The surface at issue is a patch on deoxyuridine 5'-triphosphate nucleotidohydrolase (dUTPase) from *Bacteroides thetaiotaomicron*. Strands supply L39, Q40, R41, V60, R61, I72, T73, V74 and V94, a helix supplies S64, A67 and I68, and loops supply P38, P62, G71, L75, N76 and L96 to E99. The patch is largely greasy, with polar groups and exposed backbone around it.

The binder is a 64-residue minibinder of three helices. At the start, its helix 2 does much of the work: L25 sits among the target's A67, G71, T73 and L96, while K35 forms a salt bridge with E99. The loop before that helix runs beside the target's V74, and helix 3 covers L39 and R41.

Structures and outcomes alike are computed, not measured: each complex is predicted, and the predicted interface is what gets judged. Mutations are tried in turn on the best design so far, the template.

Target sequence: MNVQVINKSKHPLPAYATELSAGMDIRANLSEPITLAPLQRCLVPTGIYIALPQGFEAQVRPRSGLAIKKGITVLNSPGTIDADYRGEVCIILVNLSSEPFVIEDGERIAQMVIARHEQAVWQEVEVLDETERGAGGFGHTGRG
Starting binder sequence: SDFEEERDKLFSSIAPLDEEEYKELLKVFEKNLPKNRKYFEEQGEKFKSDKDFLKFVRKKLAEQ

Folding the sequences together gives this model.
């Protein structure tokens, strides 16, 4: 699908690695490196601005290499980009390791996935229908 | 456990991972937890348990 984008960064637009990739890598757009200390968070600008079509959102996810090898992950908020958001896409990184991590300009720091969504229209009830899963951590109900 | 409950609260604030990536990140975090706790104790912090340390971490990550 077509998504309008403004690139105010020093770097190429985000791209999918393959035609089968669900997400595209997002790069840091920095004038100087950021050192992210253990158990700290930082806001990383990307220089990217997008306009999603109605019914779509952008999900920001950690890069698995950074998570698995370096303990660098992404906070969930503001991990979702709504269709009416016009501000810069920014990534909040967290260091869950015990070693400092240096974020360099142009480094691929997160993954963005474009996804369709629906808005709920509430149908208020007193009792919910049963499912095989039930209420999650309270156990499992079978099918009747 | 109380520790696992507090750990899960901390991890509810990170962006979604698939199951395998989540397990690996959890391993990295838990492997580093003793060193990180010791670092803050050396800076003058006091923790009654690893659970208490996780509450501190959660608050610290919420601050700007």
């Amino acid at each position: 699908m077509n998504v309008q984008v403004i690139n105010k960064s020093k770097h190429p637009l985000p791209a999918y690695a393959t035609e089968l990739s669900a997400g595209m890598d997002i790069r840091a757009n920095l004038s100087e490196p950021i050192t992210l200390a253990p158990l700290q968070r930082c806001l990383v600008p990307t220089g990217i601005y997008i306009a999603l079509p109605q019914g779509f959102e952008a999900q920001v996810r950690p890069r698995s290499g950074l998570a698995i090898k370096k303990g660098i992950t992404v906070l969930n908020s503001p991990g979702t980009i709504d269709a009416d958001y016009r501000g810069e896409v920014c990534i909040i990184l967290v260091n869950l390791s015990s070693e400092p991590f240096v974020i360099e300009d142009g480094e691929r720091i997160a993954q963005m996935v474009i996804a369709r969504h629906e808005q709920a229209v509430w149908q208020e009830v007193e009792v919910l229908d049963e499912t095989e899963r039930g209420a999650g951590g309270f156990g499992h109900t079978g099918r009747g | 456990s109380d520790f696992e409950e507090e750990r899960d609260k901390l991890f509810s604030s990170i962006a979604p991972l698939d199951e395998e990536e989540y397990k690996e990140l959890l391993k990295v975090f838990e492997k580093n937890l003793p060193k990180n706790r010791k670092y803050f104790e050396e800076q003058g912090e006091k923790f009654k348990s690893d659970k208490d340390f996780l509450k501190f971490v959660r608050k610290k990550l919420a601050e700007q």

### Step 1: S13->L and Y39->R

S13->L, in helix 1, is paired with Y39->R, in helix 2. The double mutant ranks far higher than the starting design and becomes the template. Binder residue 13 keeps its backbone pairing with the target's N76, and L13 adds no listed side-chain contact. Y39 has no steady contact, whereas R39 rests against the target's P38 and hydrogen-bonds to the backbone of S98. A long, polar arginine probably suits this exposed backbone, though the pair was tested together.

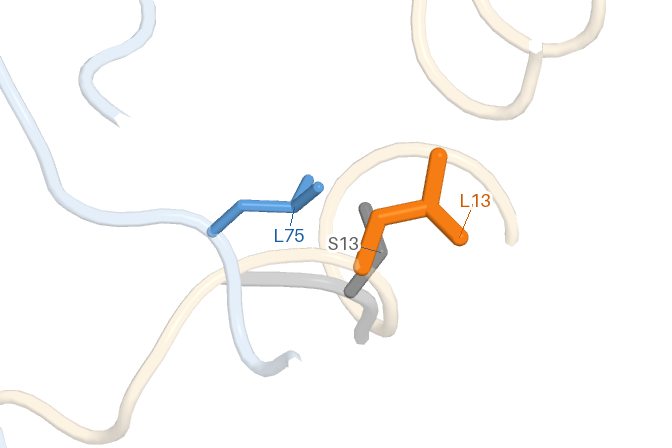
S13->L in close-up, with the old side chain gray, the new one orange and the target's L75 blue. Only one of the repeated predictions is pictured each time, with dashes for its possible hydrogen bonds; some don't hold up in repeat predictions, and the text doesn't count them.

### Step 2: F53->L and Q64->L

Here F53->L in helix 3 joins Q64->L at the binder's C-terminus. Predicted binding is essentially unchanged, so the template stays. F53 lies against the target's L39, a contact the smaller L53 loses. L64, in turn, settles against the target's R41, which Q64 only grazes. The gain and the loss may offset each other.

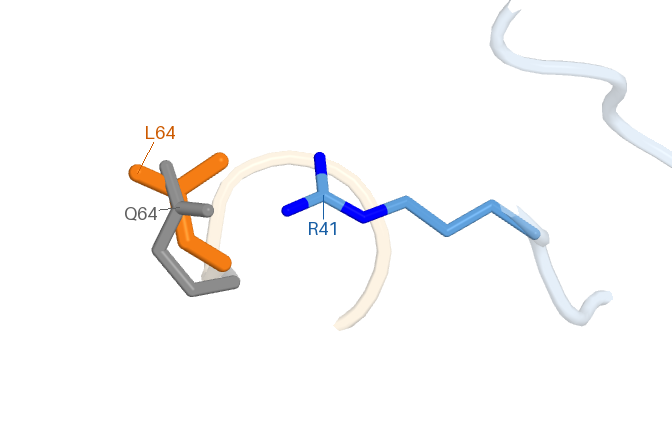
Q64->L beside the target's R41.

### Step 3: D8->V and F40->A

D8->V in helix 1 accompanies F40->A in helix 2. By the model, this variant is about as likely to bind as the template, which is kept. Residue 8 touches nothing on the target in either form. F40 covers the target's L39, while A40 is too small to hold that contact. Its loss seems to cost little here, perhaps because other binder residues also cover L39.

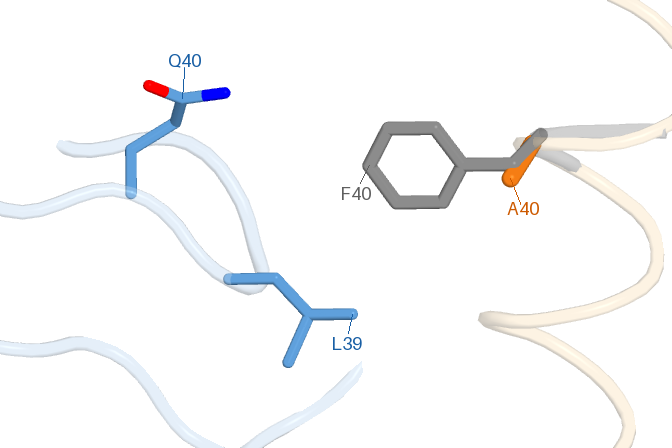
F40->A near the target's L39 and Q40.

### Step 4: A15->P and E63->S

Two loop positions change: A15->P, ahead of helix 2, and E63->S, near the C-terminus. Predicted affinity decreases, and the template is retained. Residue 63 keeps its own backbone hydrogen bond to the target's R41. A15 pairs backbone to backbone with the target's V74; P15 touches V74, L75 and N76 but loses that pairing. Since proline lacks the backbone N-H of other residues, it is probably a poor fit where the backbone is paired.

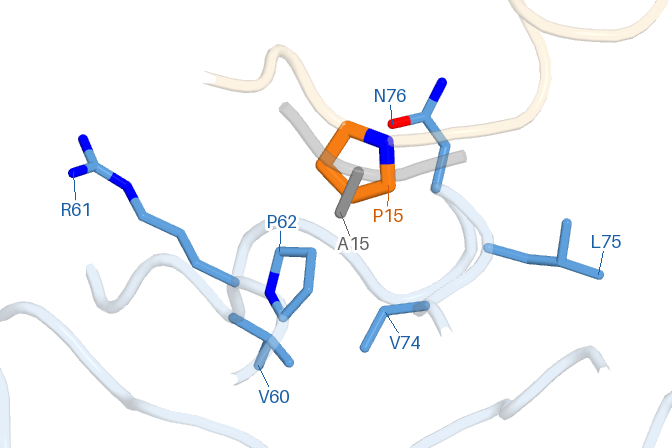
A15->P among the target's V60, R61, P62, V74, L75 and N76.

### Step 5: F11->E and R39->Y

F11->E in helix 1 is combined with R39->Y, which restores the starting residue in helix 2. The variant ranks lower than the template and is set aside. F11 leans on the target's L96, and E11 has no steady contact there; a charged side chain is likely a poor match for leucine. Y39 also gives up the contacts of R39 with P38 and the S98 backbone. Either loss could contribute.

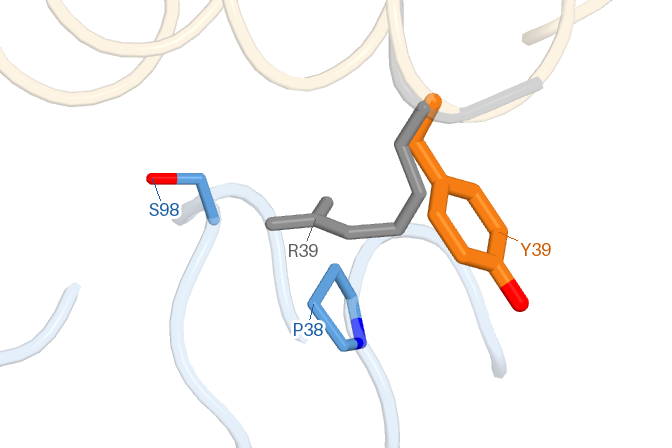
R39->Y beside the target's P38 and S98.

### Step 6: P16->M and E63->R

Both mutations fall in loops: P16->M before helix 2 and E63->R after helix 3. Predicted binding is far weaker, and the template does not change. P16 makes light contact with the target's R61, P62 and N76, and the backbone of E63 hydrogen-bonds to R41. The model does not place the variant reliably, so its contacts cannot be compared. Placing a positive charge near R41 may be unfavorable, but the pair does not show which mutation matters.

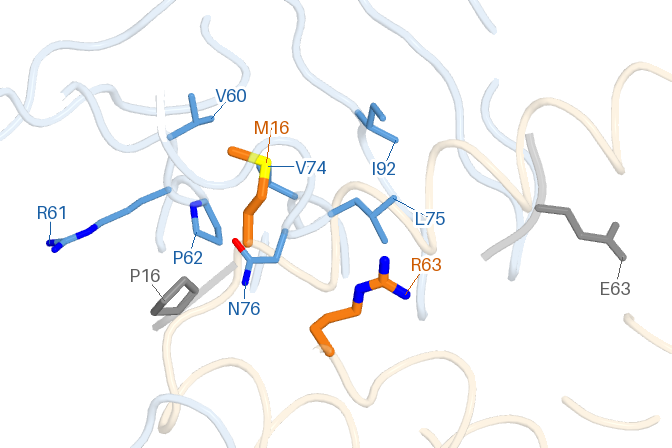
P16->M and E63->R, laid onto the earlier design's pose, with the target's V60, R61, P62, V74, L75, N76 and I92.

### Step 7: L17->Y and E63->W

L17->Y sits just ahead of helix 2, and E63->W again alters the C-terminal loop. The model rates this binder much less likely to bind, so the template carries on. L17 nestles against the target's P62; Y17 shifts to R61. W63 loses the backbone hydrogen bond to R41, and the binder's E21 loses its bond to S64. The larger aromatic side chains may disturb their surroundings, though neither is tested alone.

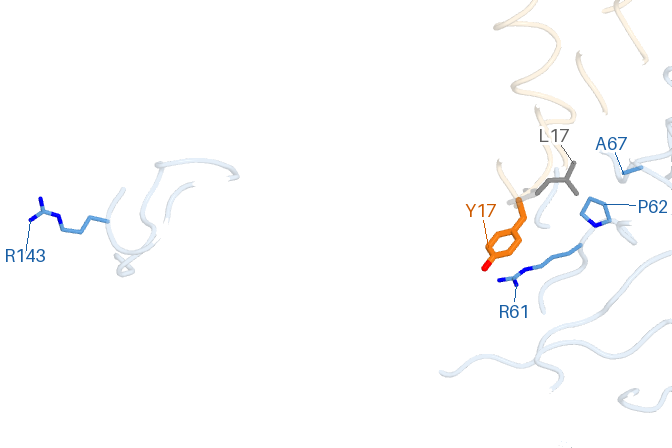
L17->Y near the target's R61, P62, A67 and R143.

### Step 8: L25->Q and N36->F

Helix 2 takes both mutations, L25->Q and N36->F. The result is a large drop in predicted affinity, and the template is kept. L25 fills a greasy spot formed by the target's G71, T73 and L96, where a polar glutamine is probably unwelcome. N36 touches L39 and S98, and its side chain bonds to the backbone of S97, which phenylalanine cannot do. The variant has no reliable predicted pose, so the two effects stay entangled.

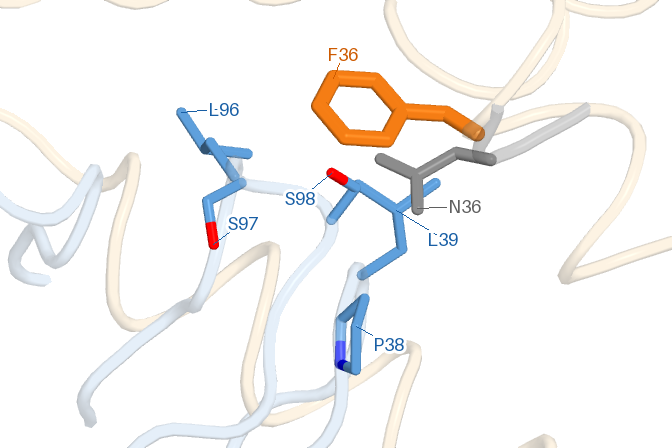
N36->F, laid onto the earlier design's pose, with the target's P38, L39, L96, S97 and S98.

### Step 9: I14->L and K60->R

I14->L lies in the loop after helix 1, and K60->R in helix 3. Together they rank higher than the template and replace it. L14 meets the target's T73 just as I14 does, and R60 makes only a light contact with Q40. Elsewhere, the binder's E20 gains a contact with I68. Both swaps preserve the general character of the side chain, and the contacts do not clearly explain the improvement.

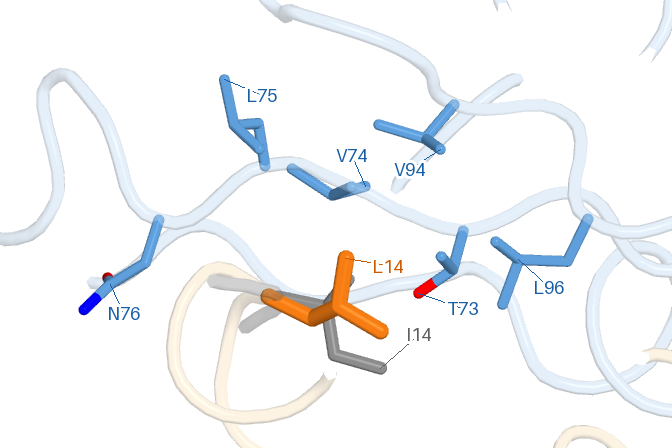
I14->L with the target's T73, V74, L75, N76, V94 and L96.

### Step 10: D18->K and L25->G

D18->K is in the loop leading into helix 2, and L25->G is within that helix. By the model, binding becomes much less likely; the template remains. D18 only brushes the target's S64. L25 reaches A67, G71, T73 and L96, and glycine has no side chain with which to fill that space. This probably hurts, but the charge reversal at position 18 is present too, and the variant's pose is unreliable.

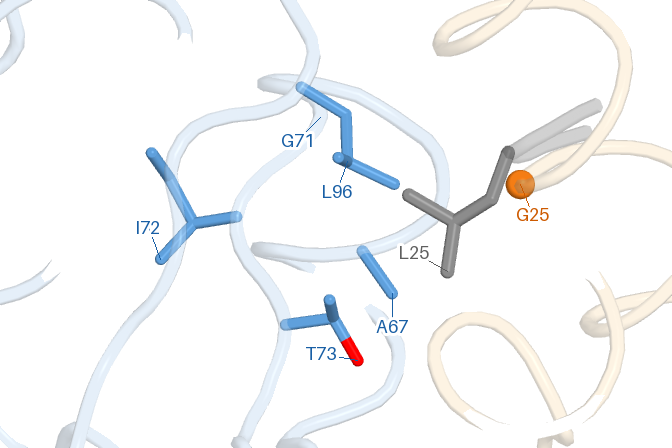
L25->G, laid onto the earlier design's pose, with the target's A67, G71, I72, T73 and L96.

### Step 11: A15->S and P16->G

Neighboring loop residues change, A15->S and P16->G. The variant ranks below the template and is not carried forward. S15 keeps the backbone pairing with the target's V74 and adds a side-chain hydrogen bond to the backbone of V60. G16 gains a backbone hydrogen bond to R61. On paper the contacts grow, so they do not explain the poorer prediction.

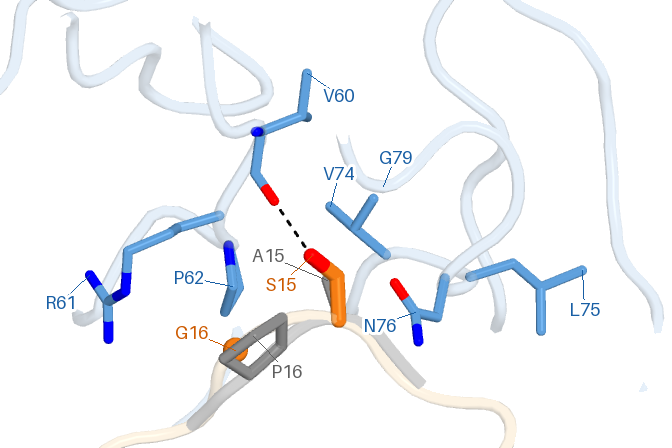
A15->S and P16->G beside the target's V60, R61, P62, V74, L75, N76 and G79.

### Step 12: F29->H and K35->E

F29->H and K35->E both lie along helix 2. Predicted binding is much weaker, leaving the template in place. F29 rests on the target's L39 and L96, a greasy setting that suits phenylalanine better than the more polar histidine. K35 forms a salt bridge with E99, and glutamate would set like charges against each other. Either change could plausibly hurt; the model gives no dependable pose to separate them.

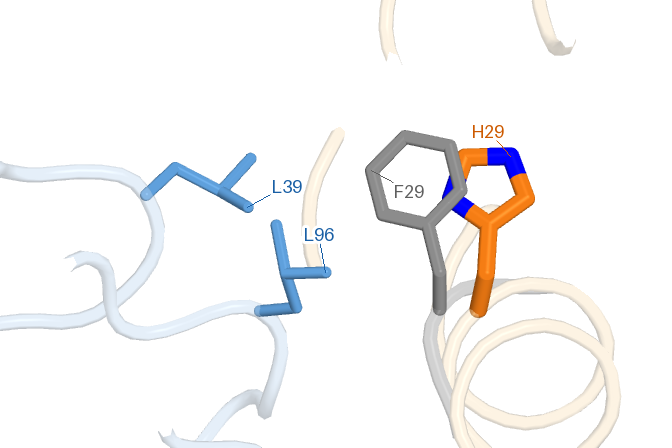
F29->H, laid onto the earlier design's pose, with the target's L39 and L96.

### Step 13: L17->A and E63->G

L17->A trims the loop before helix 2, while E63->G removes a side chain near the C-terminus. Predicted affinity falls sharply, and the template stands. L17 covers the target's P62, and alanine is probably too small to do the same. E63 touches R41 only lightly. No trustworthy pose is available for the variant, so the share of each mutation is unknown.

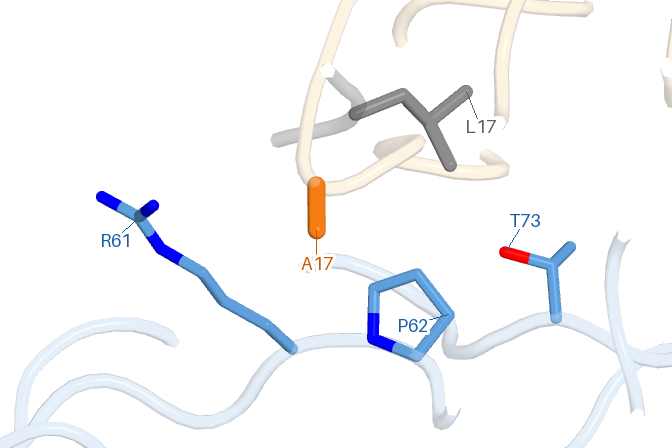
L17->A, laid onto the earlier design's pose, with the target's R61, P62 and T73.

### Step 14: N36->F and E63->R

N36->F returns in helix 2, now with E63->R in the C-terminal loop. This combination ranks far lower, and the template is unchanged. F36 does touch the target's L39, S97 and S98, but the side-chain hydrogen bond from N36 to the S97 backbone is gone. The binder's E21 also loses its bond to S64. Extra greasy contact probably does not repay the missing polar ones.

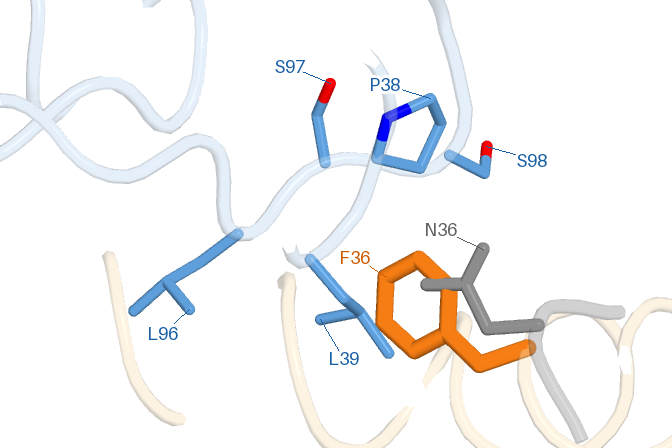
N36->F among the target's P38, L39, L96, S97 and S98.

### Step 15: E21->N and A62->Q

E21->N opens helix 2, and A62->Q is near the end of helix 3. The model sees no real difference in binding, so the template is kept. E21 hydrogen-bonds to the target's S64, whereas the shorter N21 only skims S64 and I68. Residue 62 grazes R41 in both forms. The loss of one polar contact appears tolerable in this pairing.

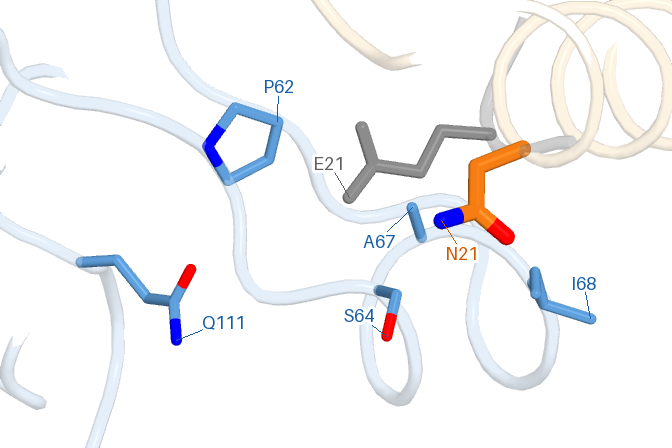
E21->N with the target's P62, S64, A67, I68 and Q111.

### Step 16: V28->I and L54->V

V28->I is in helix 2, L54->V in helix 3. The pair is predicted to bind more strongly than the template and takes its place. V28 meets the target's S97; I28 meets S97 and also reaches G71, as its slightly larger greasy side chain might allow. Residue 54 has no steady target contact before or after, so any influence it has is not visible at the interface.

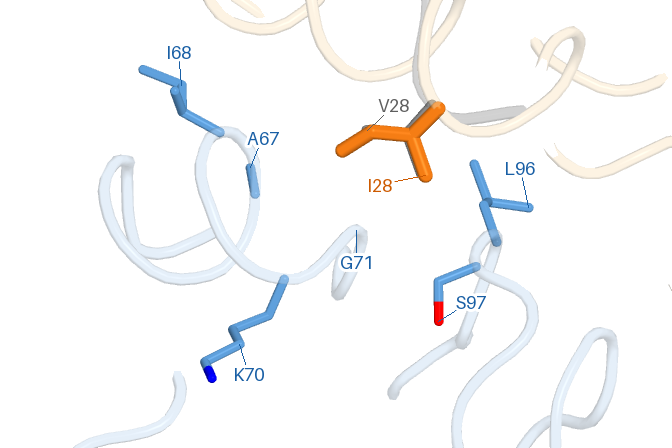
V28->I near the target's A67, I68, K70, G71, L96 and S97.

### Step 17: V57->Q and L61->M

Helix 3 receives V57->Q and L61->M. The variant is far less likely to bind, by the model, and the template holds. V57 lies on the target's L39, where a polar glutamine is probably a poor match. L61 contacts Q40, R41 and V94, and its backbone bonds to R41. The variant's predicted placement is too uncertain to show which change does more harm.

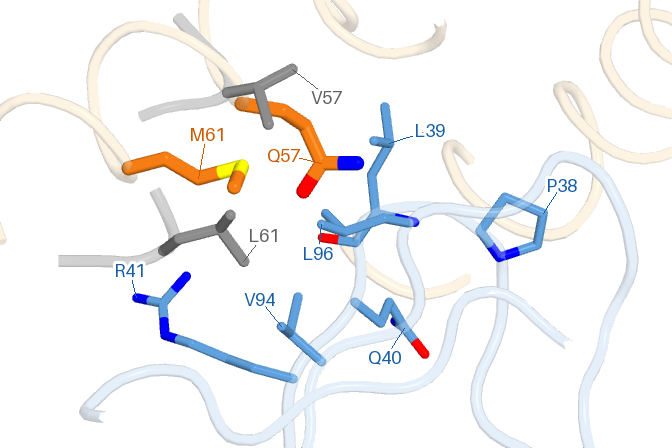
V57->Q and L61->M with the target's P38, L39, Q40, R41, V94 and L96.

### Step 18: P16->L and F40->M

P16->L in the loop accompanies F40->M in helix 2. Predicted binding drops a great deal, so the template is not replaced. M40 still covers the target's L39. L16, however, holds R61 less firmly than P16 does, and the binder's E21 loses its contacts with S64 and I68. These losses fit the decline, but do not assign it to one mutation.

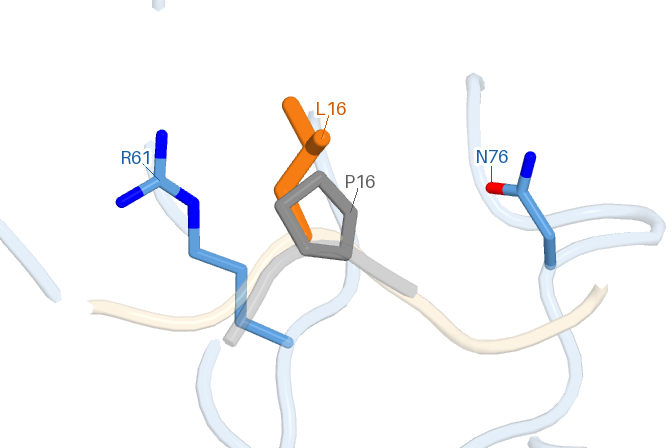
P16->L beside the target's R61 and N76.

### The best design and what the target wants

The best design overall is the template set at step 16. It carries S13->L, I14->L, V28->I, Y39->R, L54->V and K60->R, and is predicted to bind far better than the start.

Final binder sequence: SDFEEERDKLFSLLAPLDEEEYKELLKIFEKNLPKNRKRFEEQGEKFKSDKDFVKFVRKRLAEQ

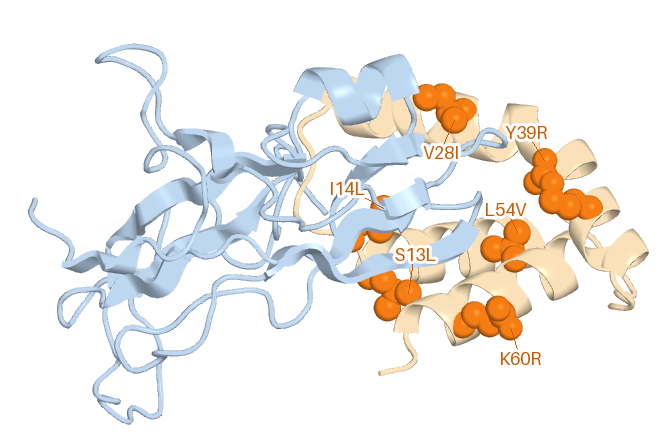
The whole final complex, with the target pale blue, the binder pale orange and the side chains that differ from the start shown as orange spheres.

The predictions favor a greasy core on helix 2. L25 faces the target's A67, G71, T73 and L96, and both polar and missing side chains there accompany large drops. F29 suits L39 and L96, and I28 appears to add a little reach. On helix 3, V57 and L61 are best left greasy, though they were changed only together.

Around that core, polar groups need partners. N36 should keep its bond to the S97 backbone: phenylalanine fares badly there in two different pairings. K35 belongs opposite E99, and arginine at 39 looks useful beside S98.

In the loop before helix 2, the predictions favor keeping A15, P16 and L17. Proline at 15 loses a backbone pairing, and every replacement at 16 or 17 ranks lower, though always with a partner mutation. E63 is also safer unchanged, with the same doubt.

Some positions look more forgiving. E21->N, F53->L and F40->A each appear in pairs that leave the prediction about level, yet F40->M sits in a pair that does far worse. What to avoid, then, is polarity or charge against the greasy patch, lost bonds to exposed backbone, and negative charge facing E99.